# Nanobody design review: a FeoA-like domain from Bacillota

The site on this target, a ferrous iron transporter FeoA-like domain-containing protein from Bacillota, posed a mixed chemical problem. A helix and the loop after it presented hydrophobic side chains beside acidic and basic ones, so a binder had to cover a greasy patch while accommodating the charges at its rim.

Target sequence: MNGERNLTELKVGDDATIARIDSADDKILKKLMALGVLPGMKVVLLQKFPSYVIKVGNTRIAADEAIARSIIVVKK

Starting nanobody (VHH, 116 residues): QLQLVESGGGLVQAGGSMRLSCAASGSISLYGMGWHRQAPGKQRELVAAILDKVTYYDDSVKGRFTISRDNTKNTVYLQMNSLKVEDTAVYYCARIDLRYSLLVYWGQGTQVTVSS

Here is the predicted structure of the unmutated complex.
Amino acid sequence: MNGERNLTELKVGDDATIARIDSADDKILKKLMALGVLPGMKVVLLQKFPSYVIKVGNTRIAADEAIARSIIVVKK
Amino acid sequence: QLQLVESGGGLVQAGGSMRLSCAASGSISLYGMGWHRQAPGKQRELVAAILDKVTYYDDSVKGRFTISRDNTKNTVYLQMNSLKVEDTAVYYCARIDLRYSLLVYWGQGTQVTVSS
Repeated sequence: MNGERNLTELKVGDDATIARIDSADDKILKKLMALGVLPGMKVVLLQKFPSYVIKVGNTRIAADEAIARSIIVVKK
Repeated sequence: QLQLVESGGGLVQAGGSMRLSCAASGSISLYGMGWHRQAPGKQRELVAAILDKVTYYDDSVKGRFTISRDNTKNTVYLQMNSLKVEDTAVYYCARIDLRYSLLVYWGQGTQVTVSS
């Protein structure tokens, strides 16, 4: 496999690089892009419960499970 | 295959302005487009991105840089104002495929040099 995972497959404290956004919903793609969730950006998983929280650049982003599953990353 | 050609770089004094252009050989209307930069000895970093009307800017350039696009001309622009010496870098245009990360296309870059 190419090492791709979604955010729900990471452990808290893991860092990774964003590979792509696996969503058919253009609104989700645009919202995530505006928050800096883009291919090549580094991401750190900060929290899984009660919701997913990630850090991308200087921005903390809260996501429900569906959005977390759509963010595809490559763990380092 | 898509080709991207950057232009508009050069020498500019700190506090000045410059506009970069990126001409695409094919349609860019359905894709995200971005500007990255790489200073000597540093990693390439994302500066700005645009998808449709939604934009993203790195904190270091917010309020100073503006990304825009003209889909009828297949061209992406970066307006750079209030330039600083630390903006000195090679600037690259890229097509950003949010769904298919394996097909990120880069141009050859255009040098921007900001002198004090």

Every structure here was predicted, and every statement about binding came from those predictions rather than from experiment. Residues are numbered sequentially along each chain, without an antibody scheme. Each candidate was made from the running best and compared with it.

## CDR2 and CDR3 across the site

The first candidate changed isoleucine 50 to tryptophan, at a CDR2 position that only grazed target Met33. The predicted interaction suffered, and the starting design remained the running best. The variant could not be placed reliably on the target, perhaps because the bulky indole did not fit beside the helix.

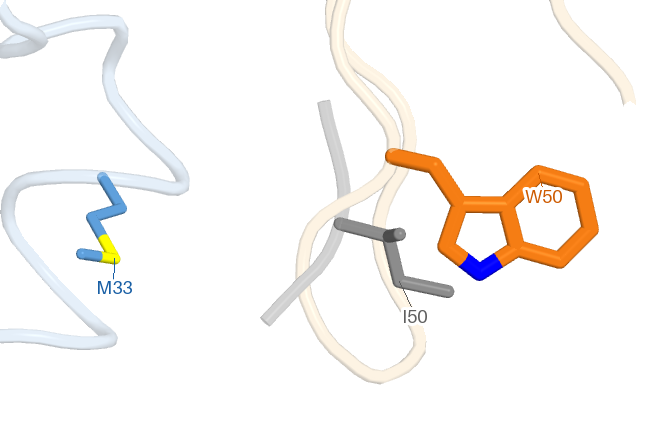
Isoleucine 50 to tryptophan beside target Met33, with the old side chain gray, the new one orange and the target blue. Only one of the repeated predictions is pictured each time, with dashes for its possible hydrogen bonds; the discussion ignores those that don't recur across predictions.

In CDR3, leucine 102 to glycine removed a side chain that had no consistent target contact. With glycine in the sequence, affinity was expected to be higher, and this became the running best. Gly102 lightly touched target Ala19, Arg20 and Pro39. Binder Tyr56 shifted from target Leu38 to Ala34 and Leu35, and binder Ser101 lost its hydrogen bond to the target Ala19 backbone. Shedding a hydrophobic group with no partner may have let the loop settle better.

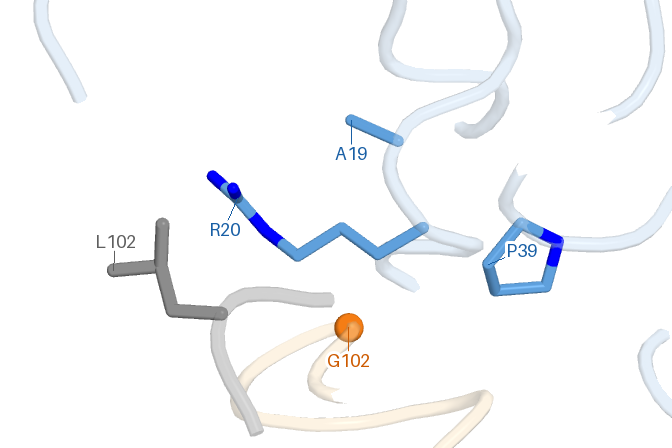
Leucine 102 to glycine near target Ala19, Arg20 and Pro39, with the old binder laid onto the new pose.

Tyrosine 56 to valine replaced a CDR2 ring that lay across target Met33, Ala34, Leu35 and Gly36. Following this mutation, the modelled complex showed severely impaired binding, and tyrosine stayed. No dependable pose emerged. A short, branched valine probably could not cover the end of the helix as the flat ring had.

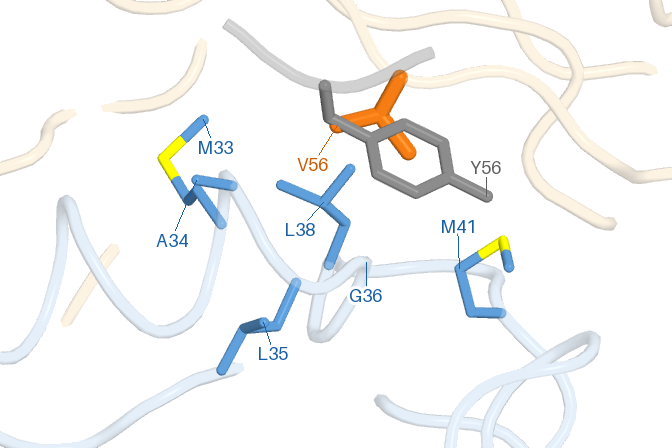
Tyrosine 56 to valine, with target Met33, Ala34, Leu35 and Gly36.

Alanine 49 to isoleucine enlarged a residue in marginal contact with target Met33 and Leu38. The computed interaction suffered greatly, and the mutation was dropped. The variant's placement was uncertain, but a plausible reading was that this position had little room beyond a methyl group.

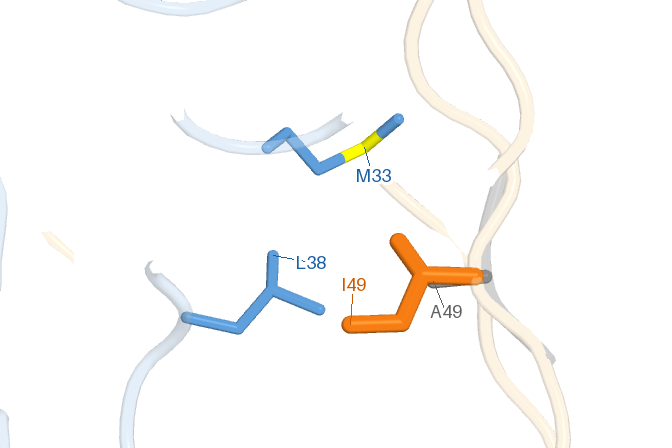
Alanine 49 to isoleucine near target Met33 and Leu38, with the variant laid onto the earlier design's pose.

Threonine 55 to isoleucine altered a residue that brushed target Met33 and Ala34. With isoleucine in place, predicted affinity was lower, so threonine was kept. Ile55 held no steady contact, binder Asp52 stopped packing against target Lys30, and binder Leu98 left target Leu38. Those losses suggested an indirect effect on how the loops were seated.

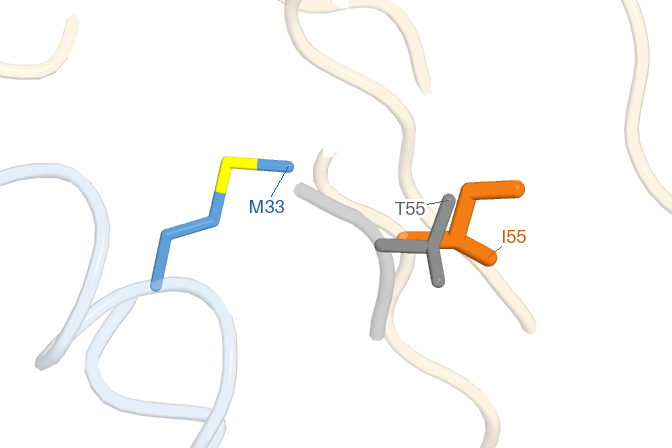
Threonine 55 to isoleucine, with target Met33.

Glycine 102 to glutamine put a polar side chain where the loop skimmed target Ala19, Arg20 and Pro39. The modelled complex showed essentially unchanged binding, and glycine was carried forward. Gln102 found no lasting partner, although binder Tyr56 regained target Leu38 and binder Arg99 hydrogen-bonded to the target Ala24 backbone. The earlier gain therefore seemed to owe more to removing leucine than to any special property of glycine.

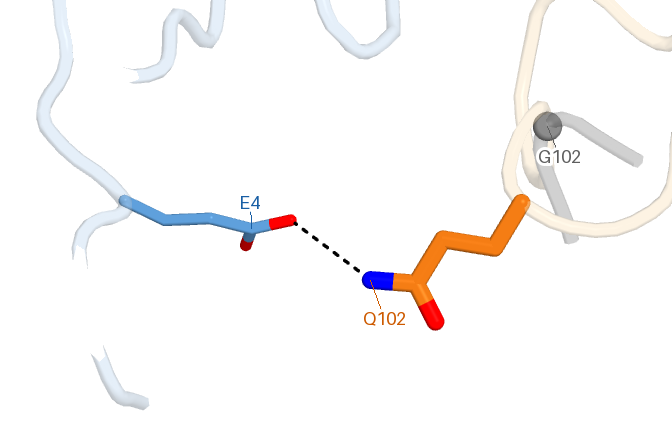
Glycine 102 to glutamine with target Glu4, the old binder laid onto the new pose.

## CDR3 between the target helix and Pro39

Arginine 99 to methionine replaced a residue that formed a salt bridge with target Asp26, hydrogen-bonded to the target Ser23 backbone and leaned on target Leu29. The interaction was predicted to suffer badly, and arginine stayed. The variant had no trustworthy pose. Methionine could mimic arginine's aliphatic stem but not its charged tip, which was the likely loss.

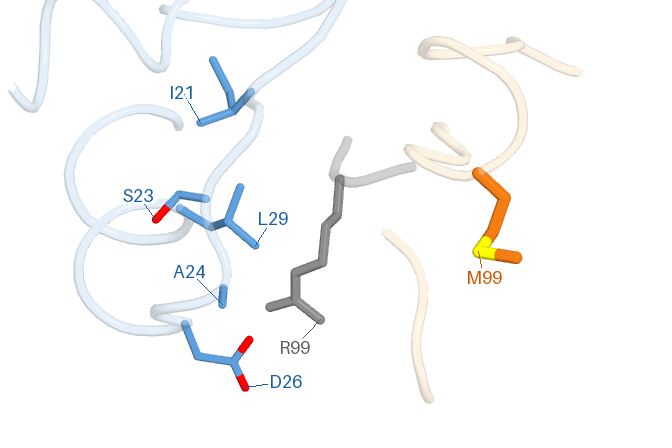
Arginine 99 to methionine near target Ser23, Asp26 and Leu29, with the variant laid onto the earlier design's pose.

Leucine 98 to methionine changed a residue that rested on target Met33, Leu38 and Pro39 and shared a backbone hydrogen bond with target Ile21. Once methionine was present, expected affinity was much higher, making this the running best. Met98 kept the hydrophobic contacts but lost the hydrogen bond. Binder framework residue Leu46 reached target Gly36, while binder Leu51 left target Lys30. The flexible, unbranched chain may have fitted the patch in a way that brought the framework closer.

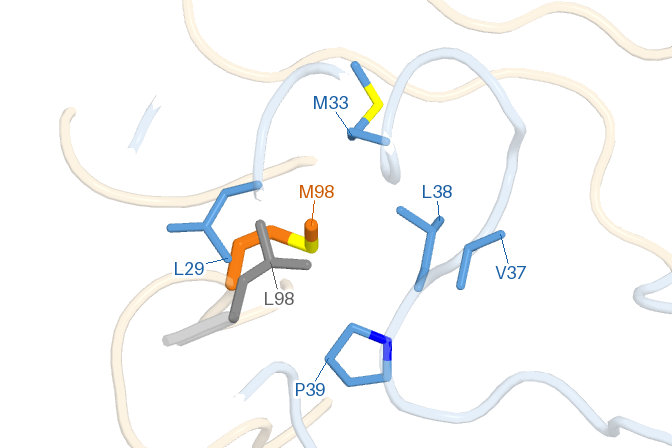
Leucine 98 to methionine among target Leu29, Met33, Leu38 and Pro39.

Valine 104 to threonine swapped a methyl for a hydroxyl on a side chain touching target Pro39. Computed binding was about the same afterward, and valine was retained. Thr104 lost that contact, and binder Leu46 and Val54 also gave up some packing, but binder Ala49 and Leu51 gained contacts on the target helix. These changes may have offset one another.

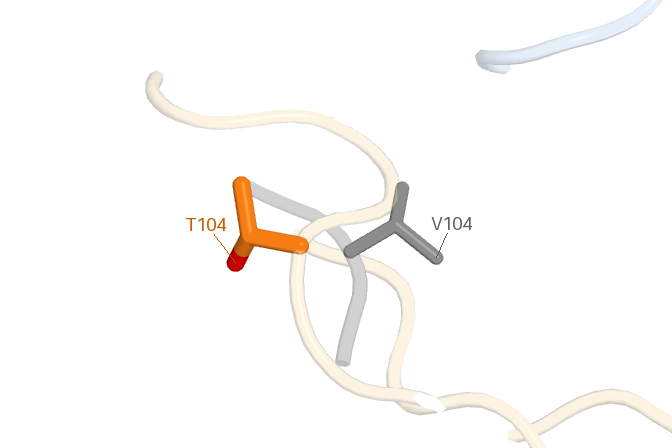
Valine 104 to threonine, with the old binder laid onto the new pose and no target residue close enough to draw.

## The hydrophobic patch around target Met33

Leucine 51 to valine shortened a CDR2 side chain that sat against target Met33. The predicted interaction suffered heavily, so leucine stayed. Val51 still touched that methionine, but binder Met98 formed the backbone hydrogen bond to target Ile21, and binder Leu46 left target Gly36. The cost seemed to lie in a shift of the whole interface.

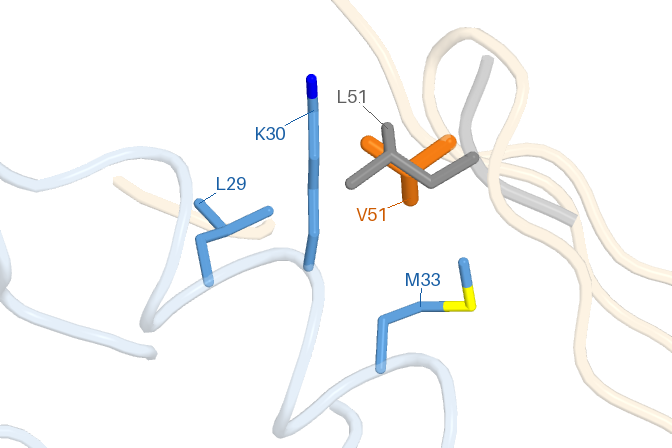
Leucine 51 to valine, with target Leu29, Lys30 and Met33.

The next candidate combined isoleucine 96 to tyrosine with glycine 102 to methionine. The isoleucine had packed against target Pro39, while the glycine grazed target Ala19, Arg20 and Pro39. With both mutations, affinity was expected to be far lower, and neither was kept. Tyr96 touched target Leu38 and Pro39, and Met102 met target Ala19 and Val74, forming a backbone hydrogen bond with the alanine. Binder Leu46 again left target Gly36. The added bulk may have displaced the binder, though neither mutation could be blamed individually.

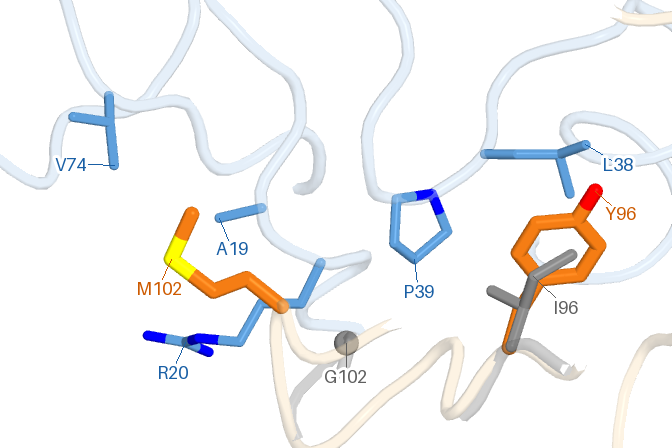
Isoleucine 96 to tyrosine and glycine 102 to methionine, with target Ala19, Leu38, Pro39 and Val74.

Valine 54 to isoleucine came paired with methionine 98 to leucine. The valine had contacted target Lys30, Met33 and Ala34, and the methionine target Met33, Leu38 and Pro39. The modelled complex showed strongly impaired binding, and the running best stood. Ile54 kept valine's partners, whereas Leu98 lost target Met33 and restored the backbone bond to target Ile21. Given the earlier single change at position 98, the return to leucine could explain the drop, leaving the effect of Ile54 unresolved.

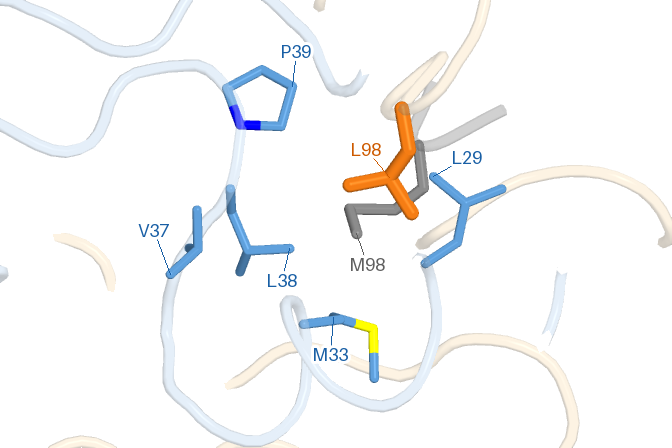
Methionine 98 to leucine among target Leu29, Met33, Leu38 and Pro39.

Leucine 51 to isoleucine moved the branch point of the side chain lying on target Met33 without changing its size. The computed interaction suffered sharply, and leucine again stayed. Ile51 touched target Lys30 and Met33, and the backbone bond from binder Met98 to target Ile21 reappeared. Since valine had also fared poorly, branching next to the backbone was a likelier problem than size.

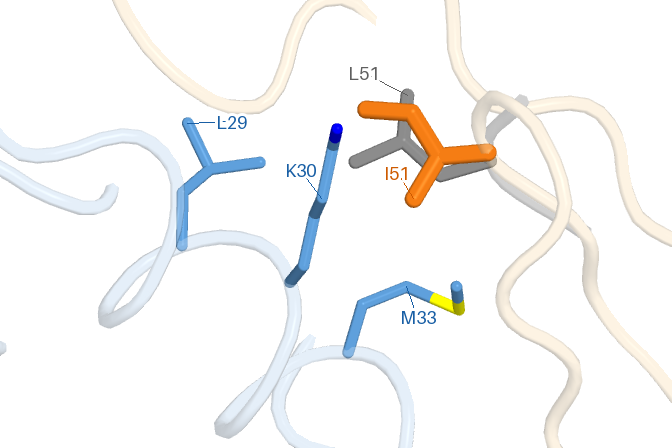
Leucine 51 to isoleucine, with target Leu29, Lys30 and Met33.

Tyrosine 56 to methionine was tried together with aspartate 97 to methionine. The tyrosine had covered target Met33 through Gly36, and the aspartate had just reached target Pro39. With both methionines present, predicted affinity was much lower, and the pair was dropped. Met56 contacted only target Gly36 and Leu38, while Met97 stayed at the fringe of target Pro39. The result fitted a need for the ring at position 56, although the second mutation may have contributed.

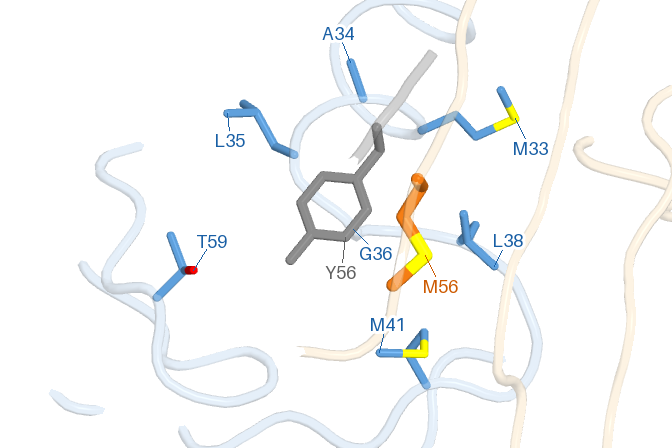
Tyrosine 56 to methionine, with target Met33 through Gly36 and Leu38.

## The charged rim

Lysine 53 to aspartate was combined with tyrosine 100 to arginine. The lysine had no stable target contact, and the tyrosine had only brushed target Arg20. Following these mutations, the modelled complex showed improved binding, and the candidate became the running best. Asp53 lightly touched target Lys30, and Arg100 remained at the edge of target Arg20. Binder Ala49 gained packing on target Met33, as did binder Met98 on target Ile21. An acid near the target's lysine made electrostatic sense, but the contacts offered no clear role for Arg100, and neither mutation was tested alone.

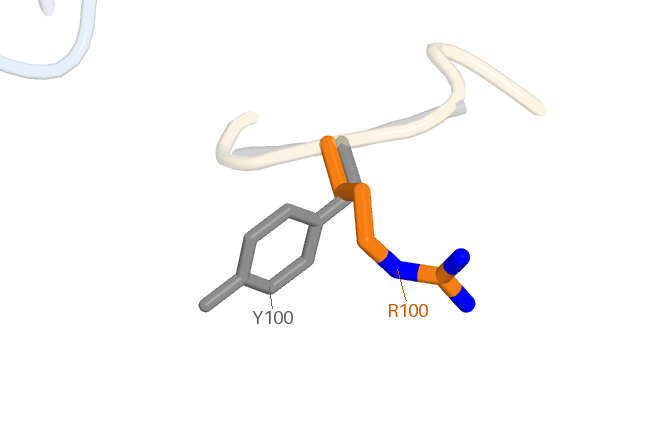
Tyrosine 100 to arginine, with no target residue close enough to draw.

Arginine 99 to tryptophan replaced the side chain that paired with target Asp26, rested on target Leu29 and sat near the like charge of target Lys30. The predicted interaction suffered, and arginine was retained. Trp99 packed against those same residues without the salt bridge, while binder Asp53 formed one with target Lys30. The broad ring may have compensated in part, but both replacements at this position pointed to the value of a positive charge.

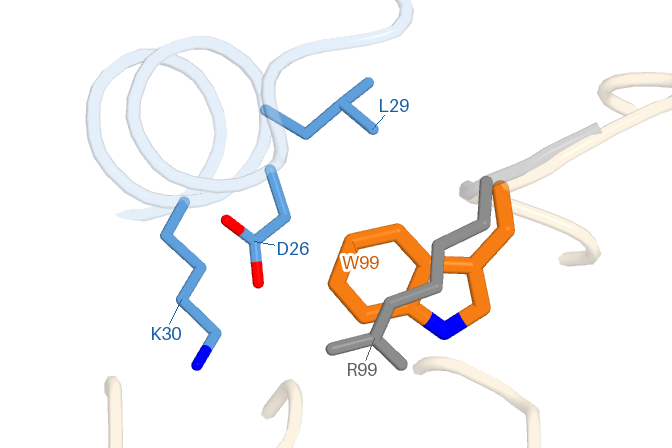
Arginine 99 to tryptophan, with target Asp26, Leu29 and Lys30.

Serine 101 to arginine lengthened a residue in glancing contact with target Ala19 and Arg20. With arginine there, expected affinity was far lower, and serine stayed. Arg101 formed a salt bridge with target Glu4 and lay against target Ala19, but binder Leu46 lost target Gly36 and binder Met98 lost target Ile21. The peripheral ion pair may have drawn the binder away from its central packing.

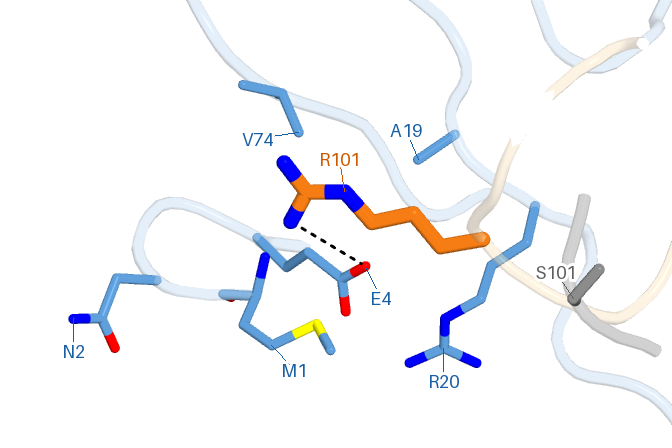
Serine 101 to arginine, with target Glu4, Ala19 and Arg20.

## The whole interface

The best design overall carried leucine 102 to glycine, leucine 98 to methionine, lysine 53 to aspartate and tyrosine 100 to arginine. Its predicted binding was far better than that of the start, and its interface was modelled with confidence.

Final sequence: QLQLVESGGGLVQAGGSMRLSCAASGSISLYGMGWHRQAPGKQRELVAAILDDVTYYDDSVKGRFTISRDNTKNTVYLQMNSLKVEDTAVYYCARIDMRRSGLVYWGQGTQVTVSS

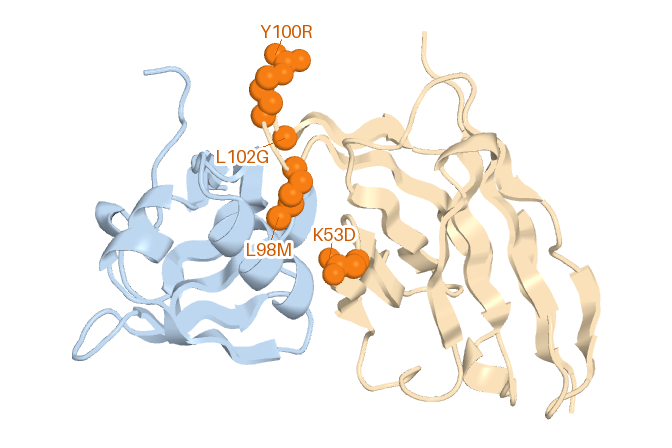
The final complex, with the target pale blue, the binder pale orange and side chains that differ from the start as orange spheres.

The predictions favored a hydrophobic center built on a flexible methionine at binder position 98, spanning target Ile21, Leu29, Met33, Leu38 and Pro39. In CDR2 they favored a small residue at 49, leucine at 51 and a tyrosine ring at 56 over the end of the helix. Binder Leu46, Val54 and Ile96 supplied the surrounding packing. At the rim, the preferred design paired binder Arg99 with target Asp26 and binder Asp52 with target Lys30, with binder Asp53 and Arg100 supported only as a pair. The binder tolerated glutamine at 102 and threonine at 104.

The predictions disfavored extra bulk at binder positions 49 and 50, β-branching at 51, isoleucine at 55, an uncharged residue at 99, arginine at 101 and leucine at 102. An added hydrogen bond or salt bridge was no guarantee of improvement, and was best weighed against what happened to the packing across the hydrophobic patch.